# Shaping a minibinder against a STAS-like protein

The target is a STAS-like domain-containing protein from Bacillaceae. Its site spans strands and neighboring helices, mixing hydrophobic side chains with lysines and other polar residues.

Target sequence: MGRLVKLHIKDYVDQVYSNDDGVVIYQRLKNELENSNKVSVSFQDIKALNSSFINSAFVELLNDYDFQFIKENLSFVDSTKAINNTIKSRFSFEIDERKQYV

Starting minibinder, 75 residues: MSRRRLRRRARRALRRANEENRDIGATLTEAEIDRVVDLFVDGHSDDEIIEWLAVNASGGYWNPPELLDELRAEV

The predicted pose of the binder on its target:
């Protein structure tokens, strides 16, 4: 039903290091997903980031949606291999932690 | 390079990327791989392939630049 929206991170934040930076992105993503849109997140002009940003921007979505929904509705473009690996690692770790409580 | 050889190389790259994503389950089915291979061989742009993956990949797709880099390296 929804459309694909491209979200350029640098359009909304100057830095990609802090939890506060991530919260800005999280809120934009949440709005699009609630409107039934898929989001293609662009890392254009970003060479490095850290896990604090990734946690608050993307991993936080696990509190709102299951991982299958996130996988189907969120994609990452214009990134680097290092960025993609960090995102996958953070999600994989968090998902494994949650399985230990079931 | 012949289309058959190009298709075979593209499939190999996509299956390799699947193996890298196995831990989180963001993998393409064989039918999805075939579709992406068709788009690639038929000359569709990176943006068109990324859009198709974002809309259609049933297991999700999180690494279009990495997969596209693998496809382009084989060409």
């Amino acid at each position: 039903m929804g459309r694909l929206v491209k979200l350029h991170i640098k359009d909304y934040v100057d830095q990609v290091y802090s939890n506060d930076d991530g919260v800005v992105i999280y809120q934009r993503l949440k709005n699009e997903l609630e409107n039934s849109n898929k989001v293609s997140v662009s890392f254009q002009d970003i060479k490095a980031l850290n896990s604090s940003f990734i946690n608050s921007a993307f991993v936080e979505l696990l509190n709102d949606y299951d991982f299958q929904f996130i996988k189907e509705n969120l994609s990452f473009v214009d990134s680097t291999k290092a960025i993609n690996n960090t995102i996958k690692s953070r999600f994989s770790f968090e998902i494994d932690e949650r399985k230990q409580y079931v | 390079m012949s289309r058959r050889r190009l298709r075979r190389r593209a499939r190999r790259a996509l299956r390799r990327a699947n193996e890298e994503n196995r831990d989180i389950g963001a993998t393409l089915t064989e039918a999805e791989i075939d579709r992406v291979v068709d788009l690639f061989v038929d000359g569709h742009s990176d943006d068109e392939i990324i859009e198709w993956l974002a809309v259609n990949a049933s297991g999700g797709y999180w690494n279009p630049p990495e997969l596209l880099d693998e496809l382009r390296a084989e060409v």

All structures and binding effects described here are computed predictions, and none has been measured.

## Trial 1

Ile24Leu + Glu66Ala, in binder helices 1 and 4, comes out far behind the starting design in the prediction. Originally, Ile24 rests against target Phe67, Lys88 and Ser92, while Glu66 forms a salt bridge with target Lys81. The variant cannot be placed reliably, so its contacts cannot tell us which replacement is responsible.

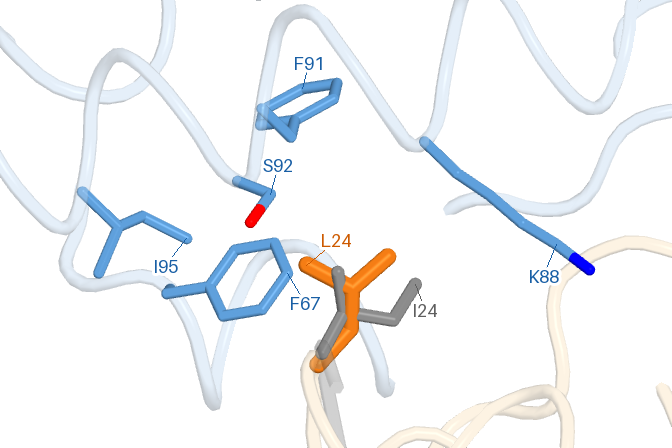
Ile24Leu, with the old side chain gray, the new one orange, and target residues including Phe67, Lys88 and Ser92 blue. Only one of the repeated predictions is pictured each time, with dashes for its possible hydrogen bonds; the discussion ignores those that don't recur across predictions.

## Trial 2

With the loop replacements Ala26Leu + Trp62Leu, predicted binding is stronger, and this becomes the running best. Ala26 only grazes target Lys71, whereas leucine lies against both Lys71 and Lys88, whose long carbon stems suit a hydrophobic neighbor.

Leu62 gives up much of tryptophan's broad packing but makes a backbone-to-backbone hydrogen bond with target Phe76, and binder Asn63 gains hydrogen bonds to target Phe76 and Ser79. The smaller residue may let the loop settle along the target strand, although the two replacements are not separated here.

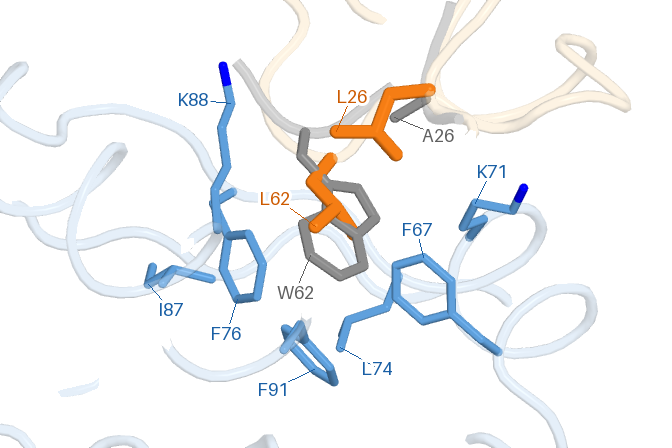
Trp62Leu and Ala26Leu beside target Lys71, Phe76 and Lys88.

## Trial 3

Asn21Ser + Asn63Asp + Glu66Lys is predicted to be severely damaging. In the running best, Asn21 of helix 1 just reaches target Lys88, loop residue Asn63 hydrogen-bonds to target Phe76, Ser79 and Asn84, and Glu66 pairs with target Lys88. No dependable arrangement emerges for the variant. Aspartate lacks asparagine's side-chain donor, and the new lysine would face a like charge, so either could contribute.

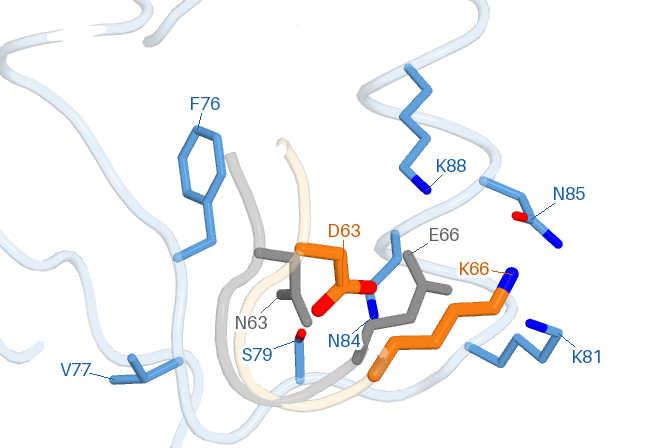
Asn63Asp and Glu66Lys overlaid on the earlier pose, near target Phe76, Ser79, Asn84 and Lys88.

## Trial 4

With Asn63Arg alone, predicted affinity falls sharply. The asparagine's hydrogen bonds to target Phe76, Ser79 and Asn84 give way to a complex too uncertain to interpret. Arginine is probably too long, or too strongly charged, for this spot.

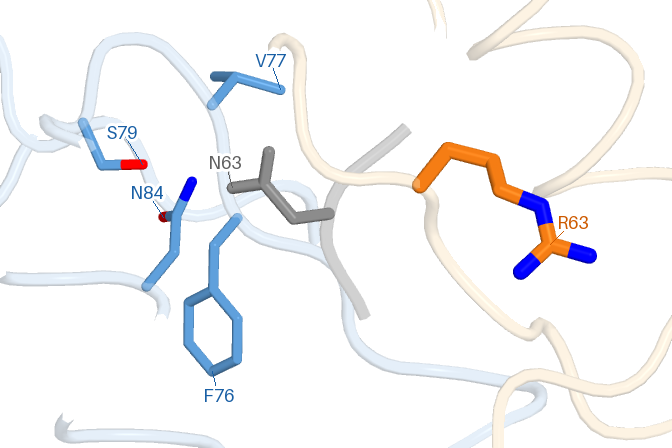
Asn63Arg overlaid on the earlier pose, near target Phe76, Ser79 and Asn84.

## Trial 5

Under Gly59Trp + Pro65Trp, the modelled interface deteriorates greatly. Loop residue Gly59 skims target Gln68 and Lys71, and Pro65 in helix 4 sits on target Val77. Two bulky rings may crowd this close approach, but the variant has no trustworthy placement to confirm it.

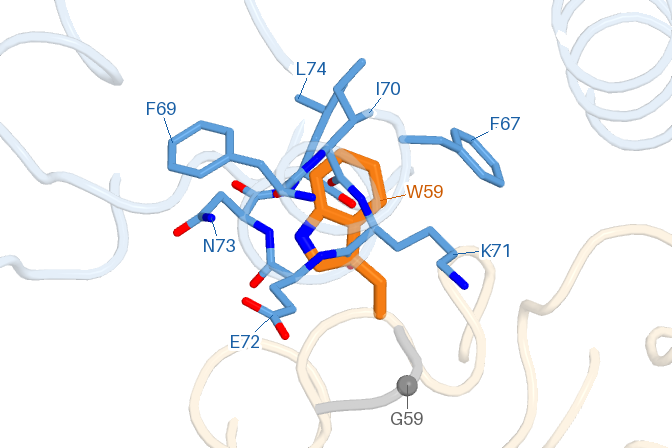
Gly59Trp overlaid on the earlier pose, near target Phe67, Lys71 and Glu72.

## Trial 6

Ile24Leu, now on its own, is predicted to be advantageous and is carried forward. Leucine keeps the packing against target Phe67, Lys88 and Ser92 and recovers a backbone hydrogen bond to target Lys71. Target Lys88 also trades its contact with binder Leu26 for a hydrogen bond with binder Asn21. Moving the side-chain branch away from the backbone may seat helix 1 more comfortably.

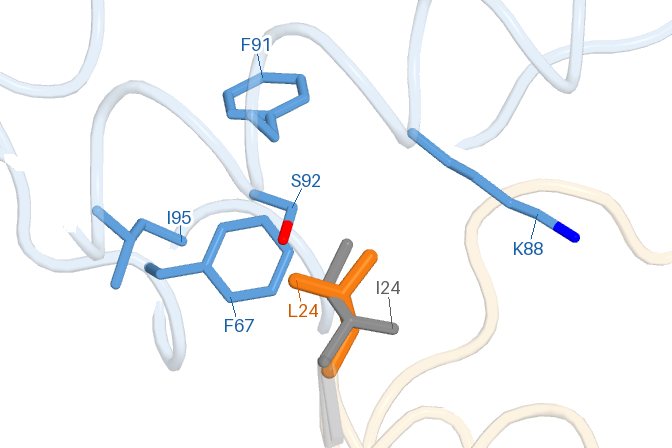
Ile24Leu among target Phe67, Lys88, Phe91 and Ser92.

## Trial 7

Pro65Gly comes out behind in the prediction. Glycine loses proline's packing on target Val77 and only brushes target Phe76, while binder Glu66 loses a hydrogen bond to target Asn84. A new contact between binder Leu62 and target Phe91 apparently does not compensate.

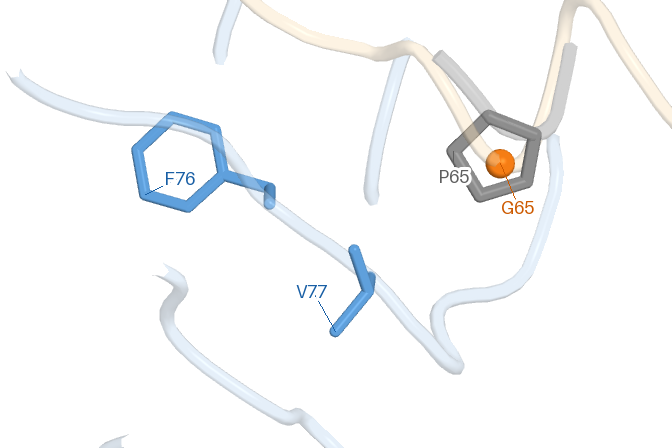
Pro65Gly next to target Phe76 and Val77.

## Trial 8

With Ala54Met in helix 3, predicted binding is weaker. Alanine touches target Leu4, and methionine extends to target Ser40 and Ser75 as well. Binder Tyr61 gains a backbone hydrogen bond to that Ser75, while binder Val55 leaves target Leu4. These contacts do not readily explain the decline.

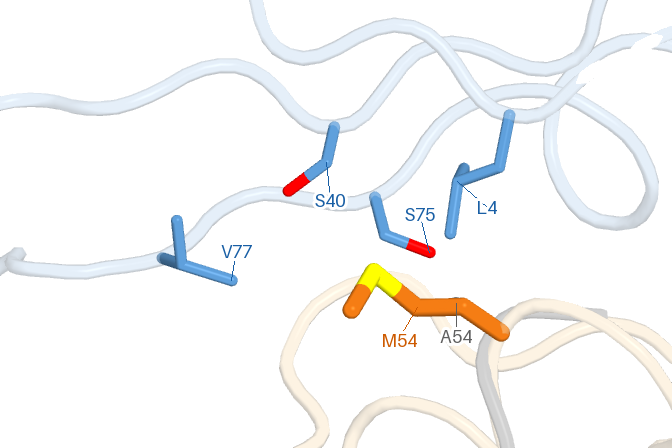
Ala54Met facing target Leu4, Ser40 and Ser75.

## Trial 9

Asn63Leu + Pro65Gly comes out ahead in the prediction and becomes the running best. By this stage Asn63 merely rests against target Asn84, whereas leucine also reaches target Phe76 and Lys88. Gly65 exchanges proline's contact with target Val77 for a main-chain hydrogen bond with Phe76.

Because Pro65Gly alone fell behind on the same background, Leu63 makes the difference, by itself or together with glycine. It plausibly anchors the loop against the aromatic ring so that the backbones can pair.

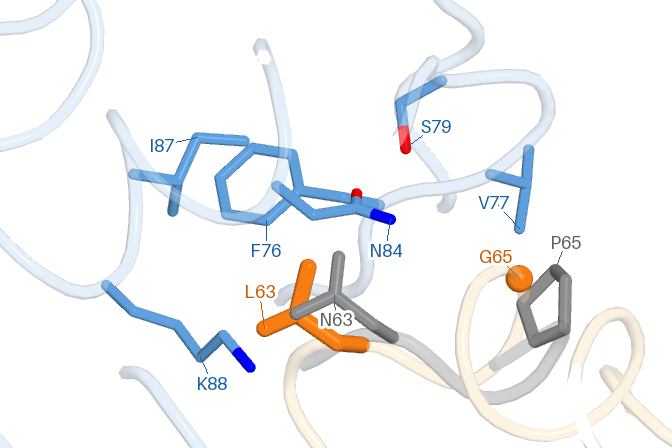
Asn63Leu and Pro65Gly with target Phe76, Val77, Asn84 and Lys88.

## Trial 10

For Leu24Asp + Glu66Ser, predicted affinity falls steeply. Leu24 normally covers target Phe67, Lys88 and Ser92, and Glu66 touches target Asn84 and pairs with Lys88. The variant finds no convincing position. Burying a carboxylate beside target Phe67 is a likely cost, though it is not tested separately.

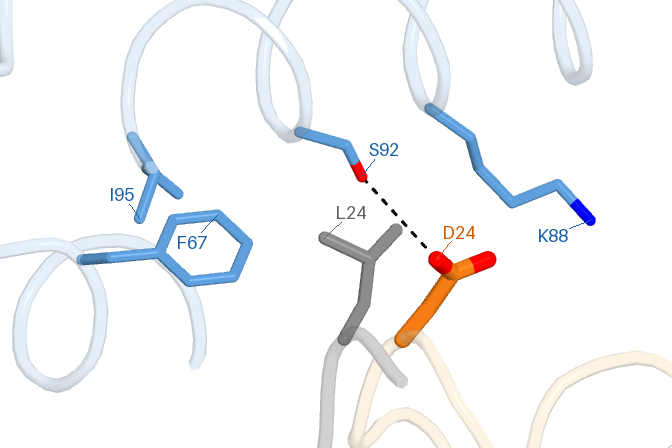
Leu24Asp near target Phe67, Lys88 and Ser92.

## Trial 11

With Ala54Met + Pro64Ala, the modelled interface improves, and both are kept. Where alanine reaches only target Leu4, Met54 also spreads over target Lys38, Val39, Ser40, Leu74 and Ser75. In helix 4, Ala64 replaces proline's packing on target Ser75 with backbone hydrogen bonds to Ser75 and Phe76.

Removing proline frees a backbone NH and loosens the chain, which may let methionine fit as it did not in trial 8. The replacements at 63 and 65 have also arrived since then and could matter too.

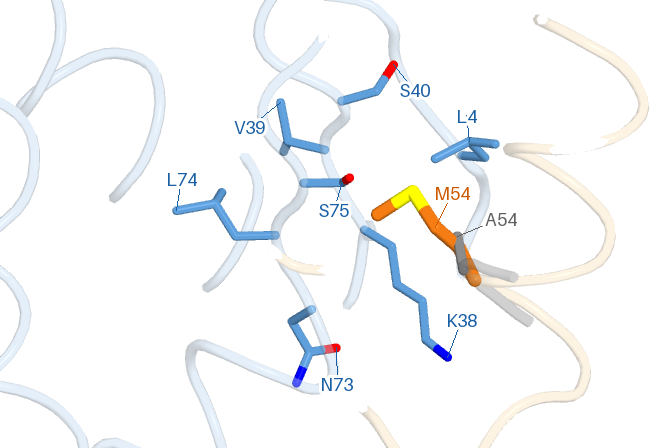
Ala54Met with target Leu4, Lys38, Val39, Ser40, Leu74 and Ser75.

## Trial 12

Gly25Trp + Leu63Phe, both in loops, makes predicted binding much weaker. Trp25 reaches target Phe67 but forfeits glycine's backbone hydrogen bond to target Lys71. Phe63 meets the same target residues as leucine: Phe76, Asn84, Ile87 and Lys88. The first loop may need glycine's conformational freedom, or the ring at 63 may be too large.

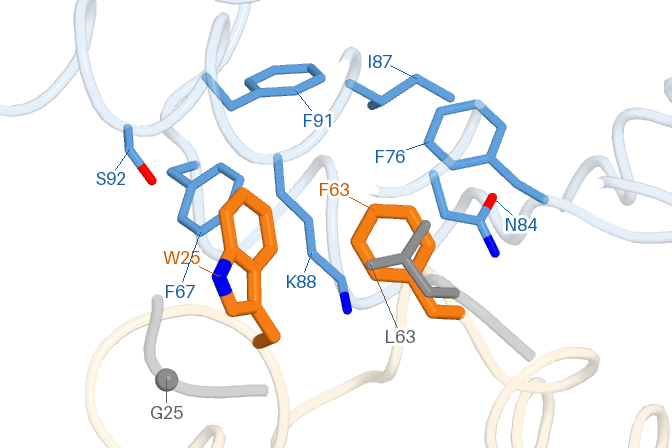
Leu63Phe and Gly25Trp near target Phe67, Phe76, Ile87 and Lys88.

## Trial 13

Leu24Pro + Glu51Met + Leu62Tyr comes out far behind in the prediction. Proline loses leucine's hold on target Phe67, Lys88, Phe91 and Ser92, and binder Gly25 and Leu26 let go of target Lys71. In helix 3, position 51 moves from target Leu4 to Lys38, while Tyr62 retains backbone pairing with target Phe76. Proline disrupting the end of helix 1 is a plausible but unproven cause.

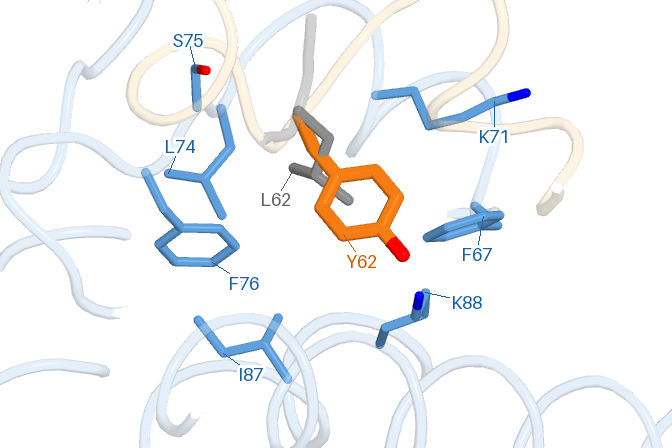
Leu62Tyr among target Phe67, Lys71, Phe76 and Ile87.

## Trial 14

Met54Ala + Val55Ala + Glu66Phe is predicted to be highly damaging. Methionine's broad contact with the target strands disappears, and position 55 has no persistent partner before or after. Phe66 swaps the salt bridge for packing on target Phe76, Asn84 and Lys88. The binder shifts, and its Ile50 and Glu51 leave target Val77 and Leu4, suggesting that helix 3 has lost its footing.

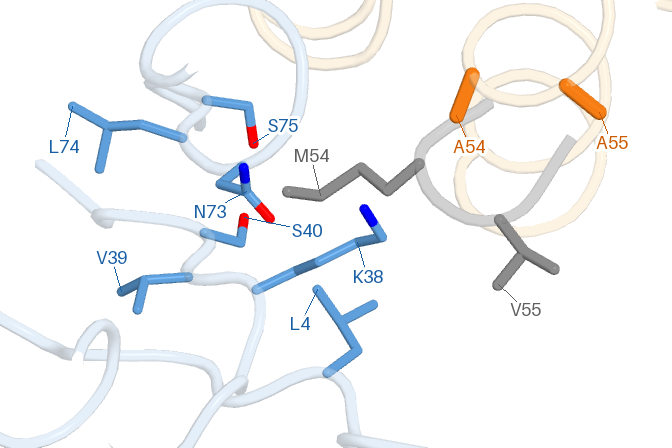
Met54Ala and Val55Ala opposite target Leu4, Lys38, Ser40 and Ser75.

## Trial 15

With Val37Ala + Ile50Thr + Glu66Ala, predicted affinity rises, and all three enter the running best. Position 37 in helix 2 has no lasting target contact either way, and Thr50 in helix 3 keeps isoleucine's contact with target Val77. Ala66 gives up the salt bridge to target Lys88 and rests on target Asn84, which binder Leu63 leaves.

The contacts offer no clear reason for the gain, but the salt bridge is evidently dispensable here. Both replacements from trial 1 are now present, showing how much the surrounding sequence matters.

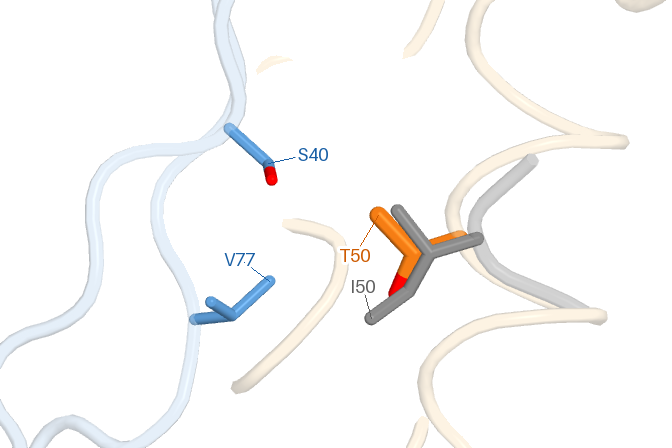
Ile50Thr beside target Ser40 and Val77.

## Trial 16

The loop replacements Leu26Tyr + Gly60Arg leave predicted binding far weaker. Tyrosine scarcely reaches target Lys71, where leucine sat, while Arg60 lies against target Lys71 and Glu72, which glycine only skimmed. Despite new hydrogen bonds elsewhere, binder Tyr61 loses its backbone pairing with target Lys71, and binder Leu24 leaves target Phe91. The fit around that lysine seems easily disturbed.

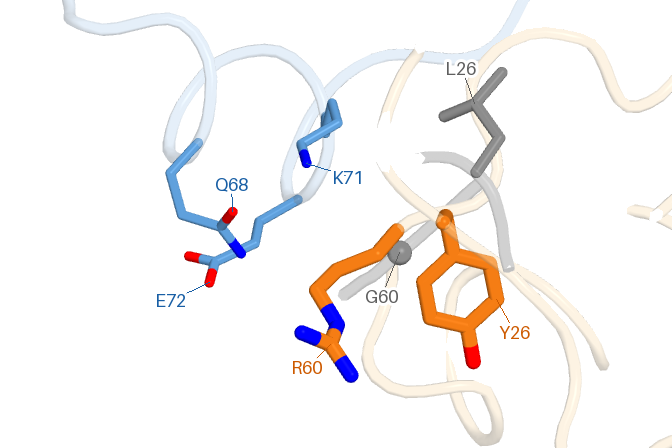
Gly60Arg and Leu26Tyr around target Gln68, Lys71 and Glu72.

## Trial 17

With Leu63Asn + Ala64Val, the modelled interface deteriorates markedly. Leucine's packing on target Phe76, Ile87 and Lys88 dwindles to glancing contacts. Val64 keeps the backbone hydrogen bond to target Ser75 and adds packing there and on target Val77. Loss of the hydrophobic anchor at 63 is the likelier cause, consistent with trial 9, though valine may contribute.

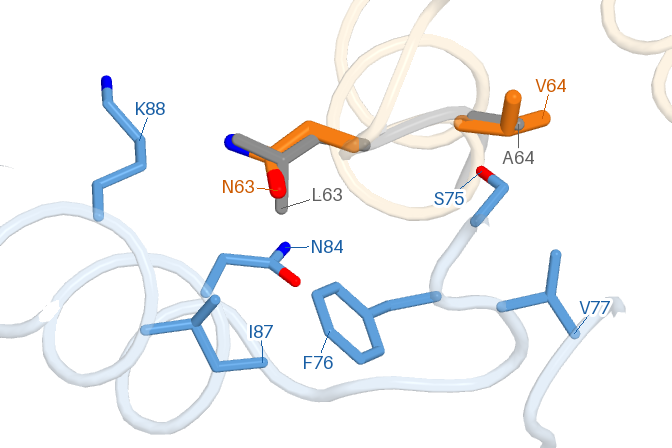
Leu63Asn and Ala64Val with target Ser75, Phe76, Val77 and Ile87.

## Trial 18

Asn21Trp + Gly25Leu comes out far behind in the prediction. Trp21 exchanges a hydrogen bond to target Lys88 for packing on target Asn84, Asn85 and Lys88. Leu25 also leans on Lys88 and loses glycine's backbone hydrogen bond to target Lys71. Binder Leu26 and Leu63 part from target Lys71 and Lys88, respectively, so the added bulk may displace better contacts.

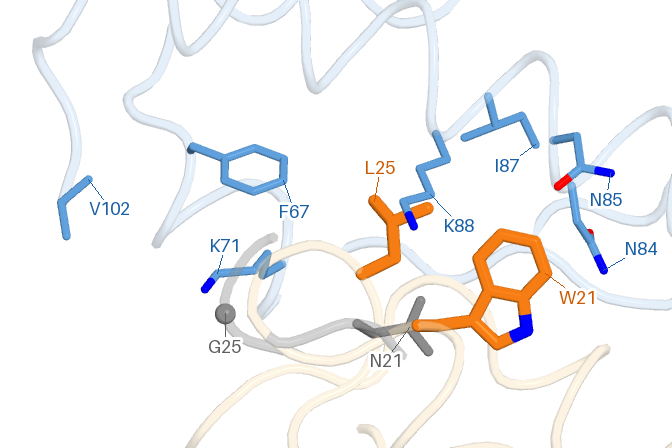
Asn21Trp and Gly25Leu near target Lys71, Asn84, Asn85 and Lys88.

## What this target wants from a binder

The overall best is the design from trial 15, which has a confidently modelled interface and comes out far ahead of the start in the prediction. It carries Ile24Leu + Ala26Leu + Val37Ala + Ile50Thr + Ala54Met + Trp62Leu + Asn63Leu + Pro64Ala + Pro65Gly + Glu66Ala.

Its sequence: MSRRRLRRRARRALRRANEENRDLGLTLTEAEIDRVADLFVDGHSDDEITEWLMVNASGGYLLAGALLDELRAEV

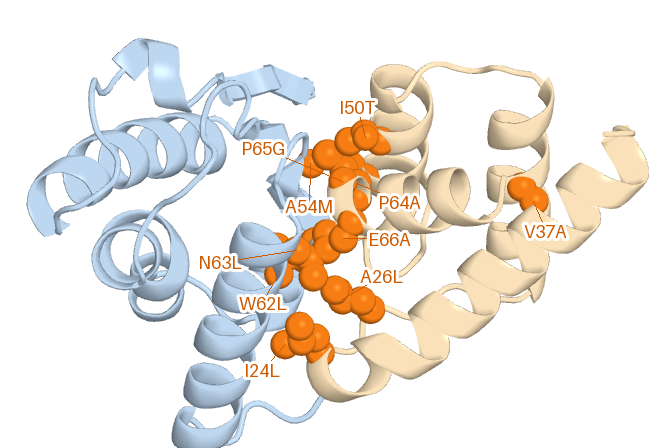
The whole complex, with the target pale blue, the binder pale orange, and side chains that differ from the start as orange spheres.

The predictions favor a binder whose residues 61 to 65 make backbone hydrogen bonds with target Lys71, Ser75 and Phe76. Leucines at binder positions 24, 62 and 63 cover the hydrophobic patch of target Phe67, Phe76, Ile87 and Phe91, and another at 26 lies along target Lys71. Small residues at binder positions 64 to 66 and a methionine at 54, spread across the target strands, are favored in combination, although Met54 and Gly65 each fell behind when introduced alone. Polar contacts complete the interface, with binder Asn21, Asp23 and Asp47 meeting target Lys88, Ser92 and Lys6, respectively.

The predictions argue directly against arginine at binder position 63. From combined replacements, and so less certainly, they also disfavor aspartate or proline at 24, a return to asparagine at 63, trimming Met54 once it is seated, and bulky side chains in place of the loop glycines at 25, 59 and 60.